Designing a minibinder against a bacterial anti-sigma factor antagonist

How does a small protein hold on to a surface that is part oil and part water? The site on this bacterial anti-sigma factor antagonist is mostly helical, and it mixes leucines, valines and a methionine with serines, threonines and positively charged side chains. Covering a nonpolar group is generally favorable, but covering a polar one costs it its water unless a new partner is supplied.

The target sequence is: MQIQDRKVDDILVVQPLEKRIDASVATEFKGKMVDWINTGSTRIVLDLSNVDFIDSSGLGAIVSSLKTIGNNGDLVISGIKETVMSLFRLTRMNRVFQIFSSEQEAIQALSKR

The starting binder, 72 residues long, is: QNSLKEISEEFKKLVREKIGASGENSIAMYLGEFDGKLFFAFFDEGEVHVFASADPLDPSKIEEYTLEEFLQ

The two are predicted to dock like this:
């Protein structure tokens, strides 16, 4: 699974380069998120701007990452496409995650916290 | 020993029966293993239900959580 990551101050920006986050990659994606969280990167922007599709396994990995952070940080989402947003609405995950139109807006929001 | 995929399907079936869901129209999402228990979220009729079990084939060991309780 190809993922770009970068730091802006204490914020980790994670950008999957895959078009799909589904059962074929969900375990690997969760594993990378857990590794980052366990090494201290607990304020995360997940940029989904390259992602055209997420299934329930992919969404479960994203929710599981938020659980792993717990009270020690935050996970916000940017760049979500309408196909993926439909799954978030159907599962009420749009009420759980703060969602921004751009990485810059998401980074700014986490910086005020 | 059942595979994680097989356990997930049987667990989904037991939970759907427990909550009276229509089954095939609900979305089930595996959330992972925490504290030795397998966690699942079920989305039915606009509601989110979180369930866990240390033994997903034993209905007496199914525990229910709100999404907020799970995320704490």
């Amino acid at each position: 699974m190809q993922i770009q990551d970068r730091k802006v101050d204490d914020i980790l920006v994670v950008q999957p380069l895959e078009k799909r986050i589904d059962a074929s990659v969900a375990t690997e994606f969760k594993g990378k998120m857990v590794d980052w969280i366990n090494t201290g990167s607990t304020r995360i922007v997940l940029d989904l701007s390259n992602v055209d599709f997420i299934d329930s396994s992919g969404l479960g990995a994203i929710v599981s990452s938020l659980k792993t952070i717990g009270n020690n940080g935050d996970l916000v989402i940017s760049g979500i496409k309408e196909t993926v947003m439909s799954l978030f609405r159907l599962t009420r995950m749009n009420r759980v995650f703060q969602i921004f139109s751009s990485e810059q807006e998401a980074i700014q929001a986490l910086s005020k916290r | 020993q059942n595979s994680l995929k097989e356990i997930s399907e049987e667990f989904k079936k037991l939970v759907r029966e427990k909550i009276g869901a229509s089954g095939e129209n609900s979305i089930a999402m595996y959330l992972g293993e925490f504290d030795g228990k397998l966690f699942f979220a079920f989305f039915d009729e606009g509601e989110v239900h979180v369930f866990a079990s240390a033994d997903p084939l034993d209905p007496s060991k199914i525990e229910e959580y709100t999404l907020e309780e799970f995320l704490q």

All structures here, and every rise or fall in binding, come from computation and have not been checked by measurement. Each variant is compared with the parent sequence, the best design up to that point.

At the outset, the binder's first strand lays I27, M29, L31 and F34 along the target, from L90 and T91 across G60 and V63 to K67. The binder's F43, G46 and V48 meet the target's stretch from T91 to M93, while F70 and L71 in its second helix meet the target's K67 and L66.

What does H49R+A52G do in the binder's third strand? Prediction: computed binding goes up, and both mutations enter the parent sequence. Neither position touches the target consistently before or after, so the contacts do not explain the gain.

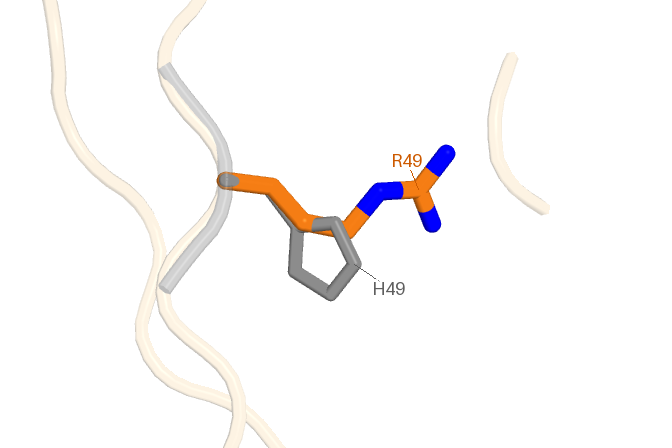
H49R, with no target residue near enough to draw; the close-ups show old side chains in gray, new ones in orange and target residues in blue. Throughout, dashed lines are the polar contacts of just the one model drawn; the text follows the consensus of the predictions, so the two can differ.

How does F34L+G46E fare, in the first strand and a loop? Prediction: a large loss, with no reliable placement of the binder. F34 had rested against the target's K67, and the backbone of G46 had hydrogen-bonded to the target's R92. Leucine offers less surface than the ring, and glutamate restricts a flexible backbone, so either could be responsible.

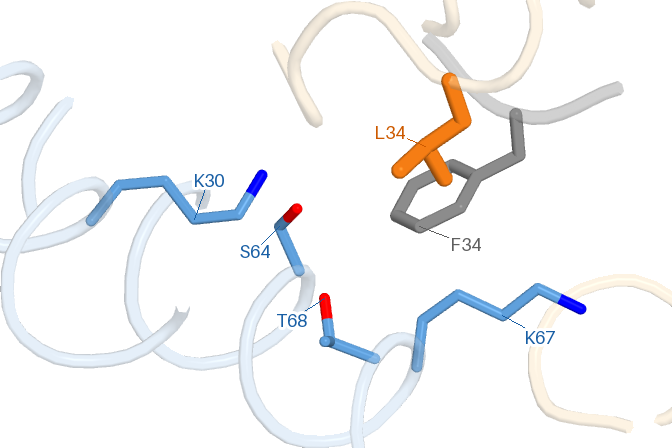
F34L with the target's K30, S64, K67 and T68.

What about K12I+M29N, in the first helix and first strand? Prediction: affinity is expected to increase, and the pair is kept. Position 12 has no lasting contact in either form. M29 had lain across the target's S56, L59, G60 and V63, whereas N29 hydrogen-bonds to S56 and S57. The binder's L31 gains a backbone bond to the target's K30, although F43 leaves the target's T91 and M93. An amide plausibly suits the serines, but K12I may share the credit.

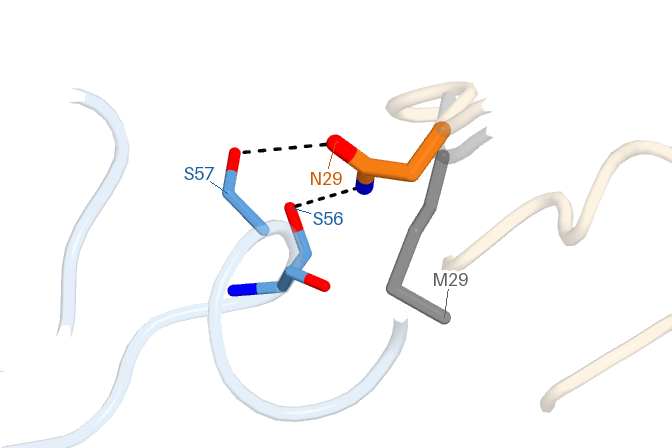
M29N beside the target's S56 and S57, with the old binder laid onto the new pose.

Where does F43R+F70Y lead, in the second strand and second helix? Prediction: computed binding drops sharply, and the complex becomes uncertain. F43 had touched the target's S56 and L59. F70 had leaned on the target's V63 and K67, with a backbone bond to the latter. Both mutations bring polar groups toward nonpolar surface, which may be costly.

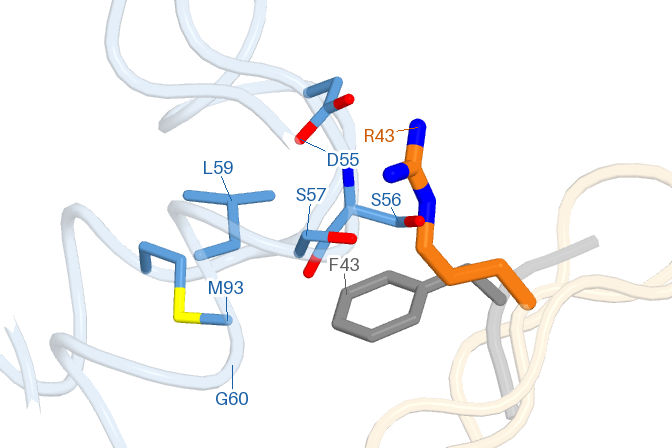
F43R near the target's D55, S56, S57, L59, G60 and M93, with the variant laid onto the earlier pose.

What happens with N29L+V48T, in the first and third strands? Prediction: the variant is predicted to bind worse. L29 touches the target's S56, L59 and G60 but cannot make asparagine's side-chain hydrogen bonds. V48 had rested on the target's T91, and T48 only grazes T91 and R92. The binder shifts, and its L31 loses the bond to the target's K30. Each position seems to have received the less suitable chemistry.

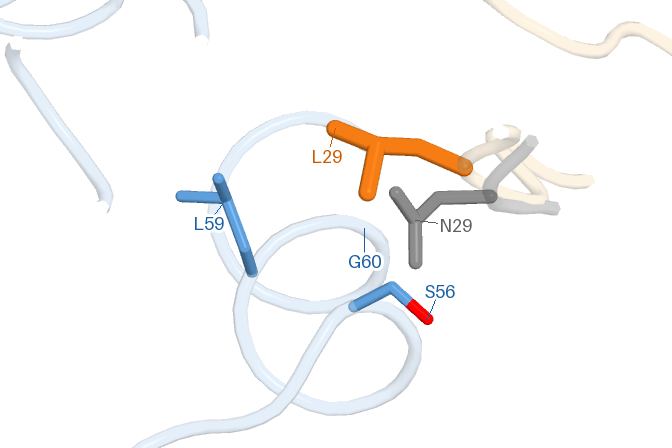
N29L with the target's S56, L59 and G60, with the old binder laid onto the new pose.

And G46S+F70L? Prediction: a steep loss, leaving no dependable bound structure. The binder's G46 now only brushes the target's L90 and T91, so glycine may matter more for the loop's shape than for contact. F70L also takes the ring away from the target's V63 and K67, and the effects cannot be separated.

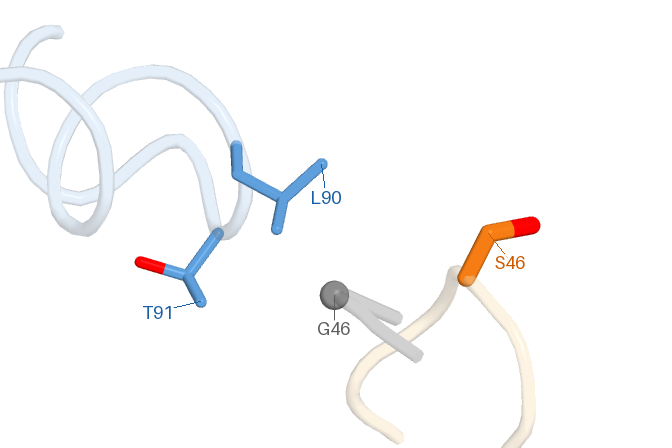
G46S near the target's L90 and T91, with the variant laid onto the earlier pose.

How does N29V+F70I compare with the parent sequence? Prediction: it is predicted to bind far worse, and its position is unresolved. Valine cannot reproduce N29's bonds to the target's serines, and isoleucine lacks the flat face that F70 presents to the target's V63 and K67.

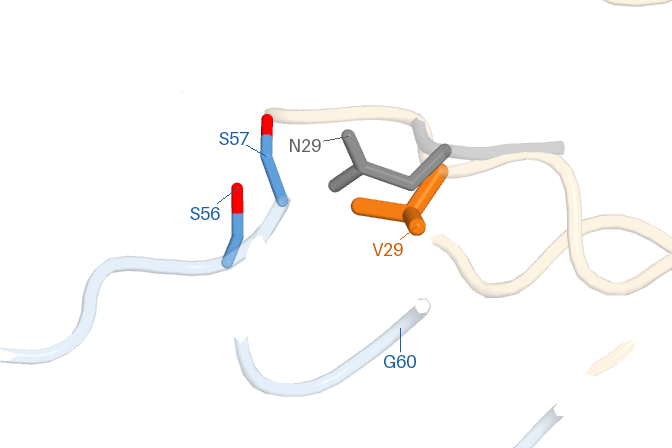
N29V near the target's S56, S57 and G60, with the variant laid onto the earlier pose.

What if the pair is N29V+F42I? Prediction: computed affinity decreases. V29 touches the target's S56 without hydrogen bonding, and the binder's L31 again loses the target's K30. Position 42, in the second strand, stays out of steady contact. Since a complex is still modelled with V29, F70I probably contributed to the previous, larger loss.

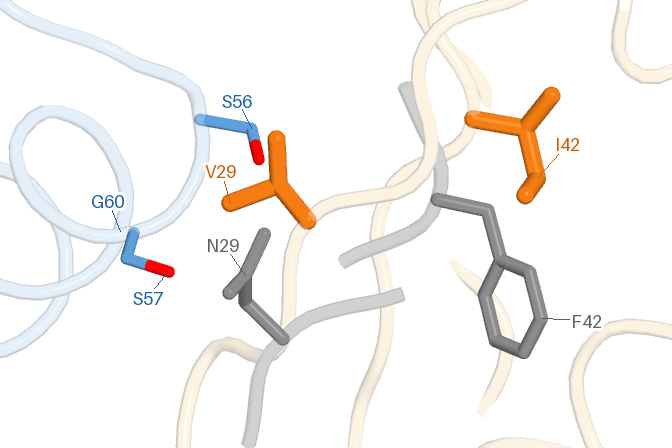
N29V+F42I with the target's S56, S57 and G60.

What does V48F do by itself? Prediction: a gain in computed binding, and F48 joins the parent sequence. Valine had reached only the target's T91, while the ring spans L59, G60, V63, T91 and M93. The binder's F43 moves from the target's L59 to L87 and T91. This gain belongs to a single mutation, and the likely reason is that phenylalanine covers a nonpolar patch too broad for valine.

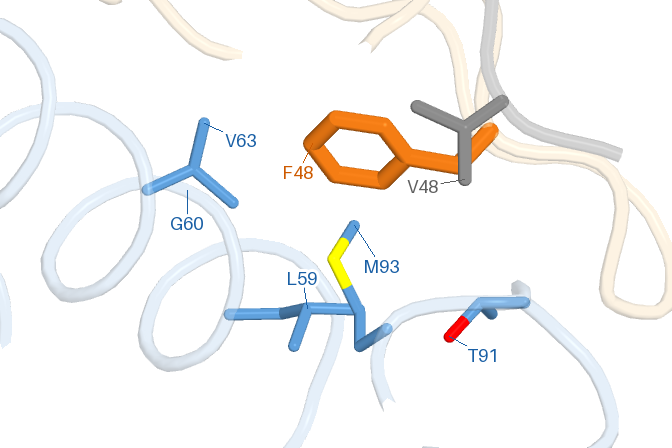
V48F with the target's L59, G60, V63, T91 and M93.

What follows from N29D+L67K, the latter in the binder's second helix? Prediction: computed binding falls a long way. D29 keeps a hydrogen bond to the target's S57 but not to S56. The binder's L67 had touched the target's M93 and V96, and the lysine retains only M93. Both mutations introduce charge without gaining a salt bridge, so the cost of shedding water may go unpaid.

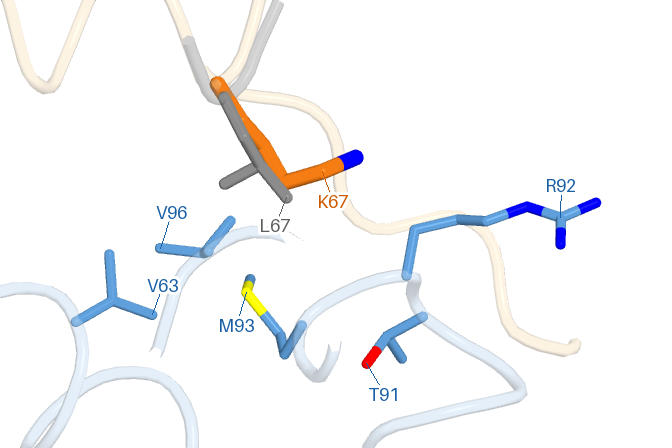
The binder's L67K with the target's V63, T91, R92, M93 and V96.

How does the first strand respond to L31M+F34Y? Prediction: a large decrease in computed affinity. M31 keeps the backbone bond to the target's K30, loses the one to S64, and trades contact with G60 for V63 and S64. Y34 stays against the target's K67 and adds a hydrogen bond to T68. The rearrangement at position 31 is a possible cause.

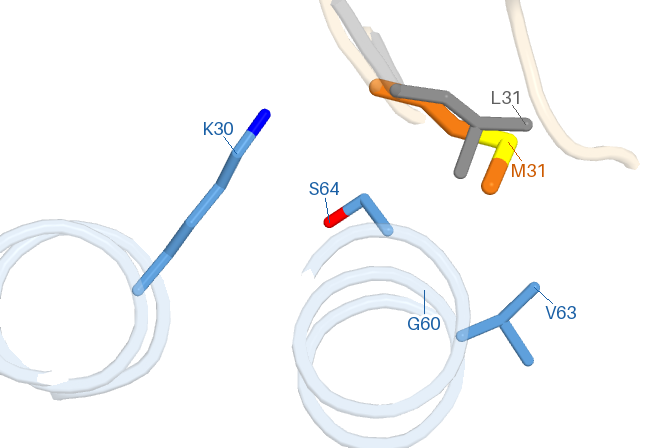
L31M with the target's K30, G60, V63 and S64.

What comes of F34Y+L67N? Prediction: the variant is predicted to bind much worse. Y34 hydrogen-bonds to the target's K30, T68 and S64 backbone, but the binder's N67 scarcely reaches the target's M93 and V96, which leucine had covered. The binder's L31 also loses its bond to the target's S64. New hydrogen bonds evidently do not guarantee a predicted gain.

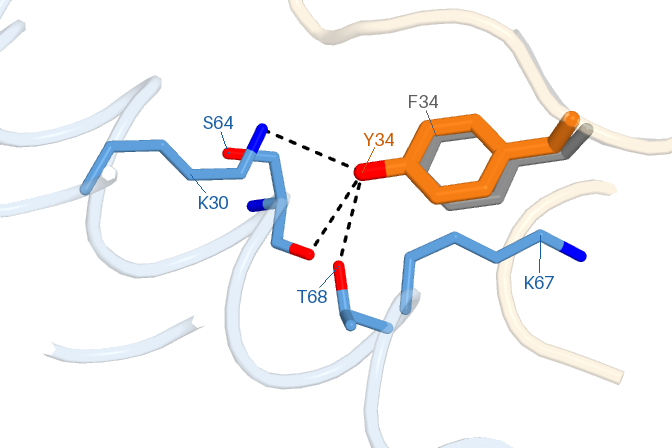
F34Y with the target's K30, S64, K67 and T68.

What about the first-strand neighbors L31Q+G32Q? Prediction: a heavy loss, with no trustworthy docking. L31 had sat over the target's G60 and bonded through its backbone to K30 and S64, while G32 only skimmed K30. The glutamines may crowd this close approach.

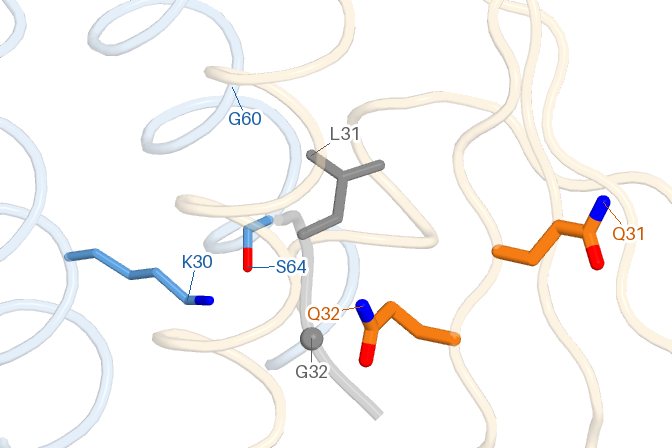
L31Q+G32Q near the target's K30, G60 and S64, with the variant laid onto the earlier pose.

What is the effect of G32D+G46L? Prediction: computed binding goes far down, and no clear arrangement emerges. The binder's G32 and G46 make only glancing contact, with the target's K30 and with its L90 and T91 respectively. Contacts explain little here, though either glycine may provide clearance or an unusual backbone angle.

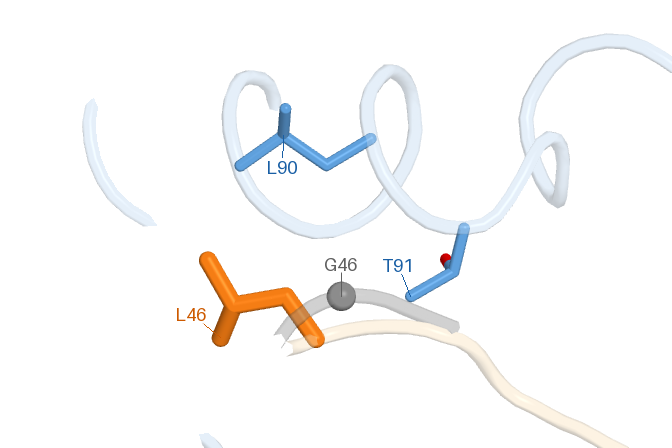
G46L with the target's L90 and T91.

How does F34Y+L67M turn out? Prediction: essentially no change, so the parent sequence stands. Y34 makes the same hydrogen bonds as it does alongside N67, and the binder's M67 touches the target's V63 and M93 instead of M93 and V96. This variant differs from F34Y+L67N only at position 67, so methionine is clearly favored over asparagine there, presumably because it is nonpolar.

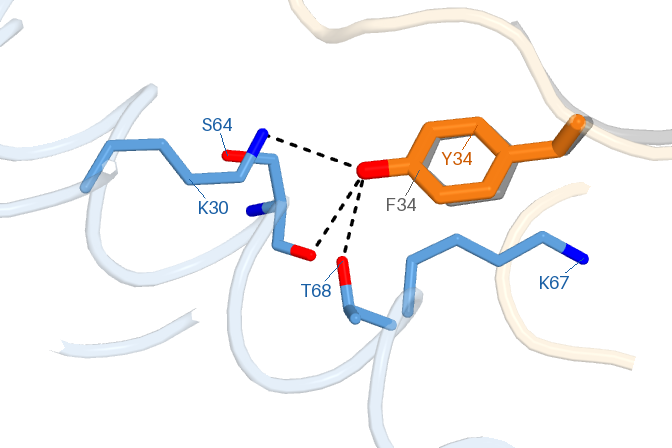
F34Y with the target's K30, S64, K67 and T68.

And F34Y+L67I? Prediction: computed affinity stays about level, and neither mutation is kept. Y34 repeats its bonds, and I67 preserves leucine's contacts with the target's M93 and V96. As in the methionine variant, the binder's L71 loses the target's V96. Position 67 appears to accept several nonpolar shapes.

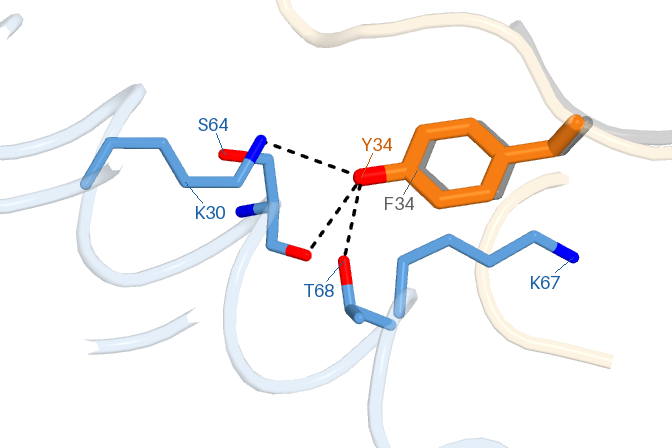
F34Y beside the target's K30, S64, K67 and T68.

What does F34Y+L71I bring? Prediction: computed binding goes up, and both mutations are carried forward. Y34 again bonds to the target's K30, T68 and S64 backbone. I71 keeps leucine's contacts with the target's L66, K67 and V96 and adds V63, while the binder's D35 forms a salt bridge with the target's K67. The helix may fit more snugly, but neither mutation is tested alone.

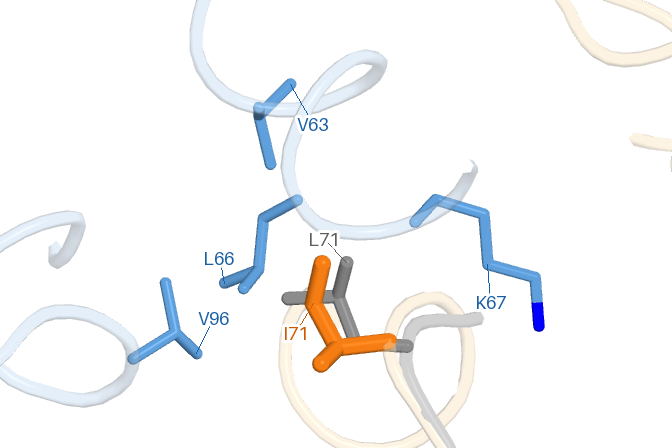
L71I with the target's V63, L66, K67 and V96.

Where does F70M+I71Y leave the second helix? Prediction: a large loss, with the binder's placement in doubt. F70 and I71 had together covered the target's V63, L66, K67 and V96. Methionine gives up the ring, and tyrosine may be too bulky for isoleucine's place.

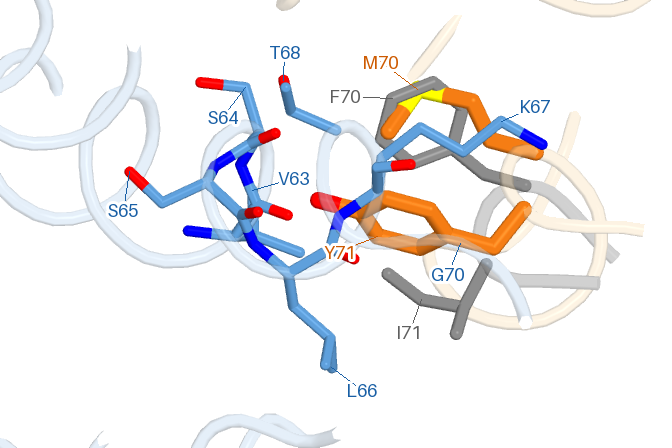
F70M+I71Y near the target's V63 through T68 and G70, with the variant laid onto the earlier pose.

What happens with Y34D+G46Y? Prediction: computed affinity decreases greatly. D34 forms a salt bridge with the target's K67, but tyrosine's hydrogen bonds and packing disappear, as does the bridge from the binder's D35. Y46 rests on the target's L90, where glycine hardly reached. The new contacts apparently cannot offset losing the ring, the glycine or both.

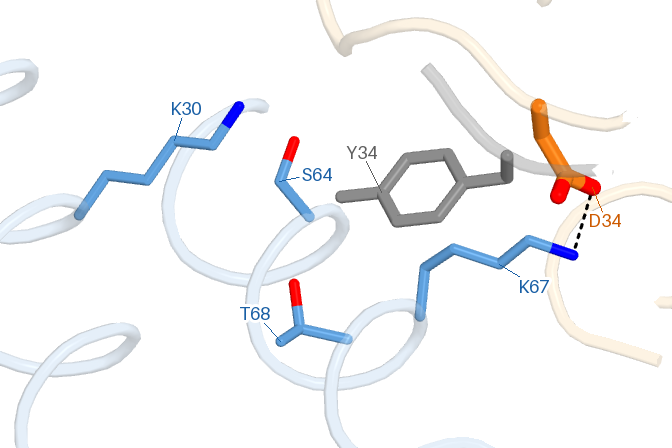
Y34D with the target's K30, S64, K67 and T68.

The best design overall carries K12I+M29N+F34Y+V48F+H49R+A52G+L71I. It is predicted to bind far better than the start, with a confidently modelled interface.

Its sequence is: QNSLKEISEEFIKLVREKIGASGENSIANYLGEYDGKLFFAFFDEGEFRVFGSADPLDPSKIEEYTLEEFIQ

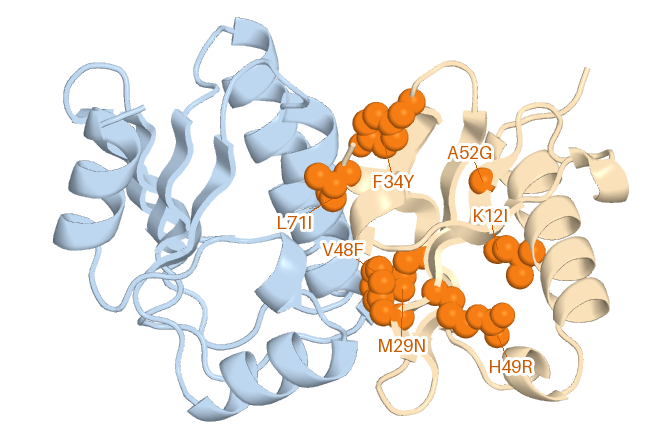
The final complex, with the target in pale blue, the binder in pale orange and side chains that differ from the start as orange spheres.

So what does this target want? The predictions favor a nonpolar center with hydrogen bonds around it. The clearest evidence is for phenylalanine at binder position 48, over the target's L59, G60, V63, T91 and M93. Beside it, they favor keeping F43 against the target's S56 and L87, a nonpolar residue at binder position 67 against the target's M93, and F70 and I71 against the target's V63 to K67 stretch.

Along the binder's first strand, they favor N29 for the target's serines, L31 over the target's G60 with its backbone bonded to K30, and an aromatic ring at 34 against the target's K67. The best design has tyrosine there, with its D35 pairing with that same lysine.

The predictions argue against polar or charged side chains at binder positions 43 and 67, and against trading N29 for a nonpolar or acidic residue. Every variant that replaces the binder's L31, G32, G46 or F70 also shows a large predicted loss, although each carries a second mutation that may share the blame.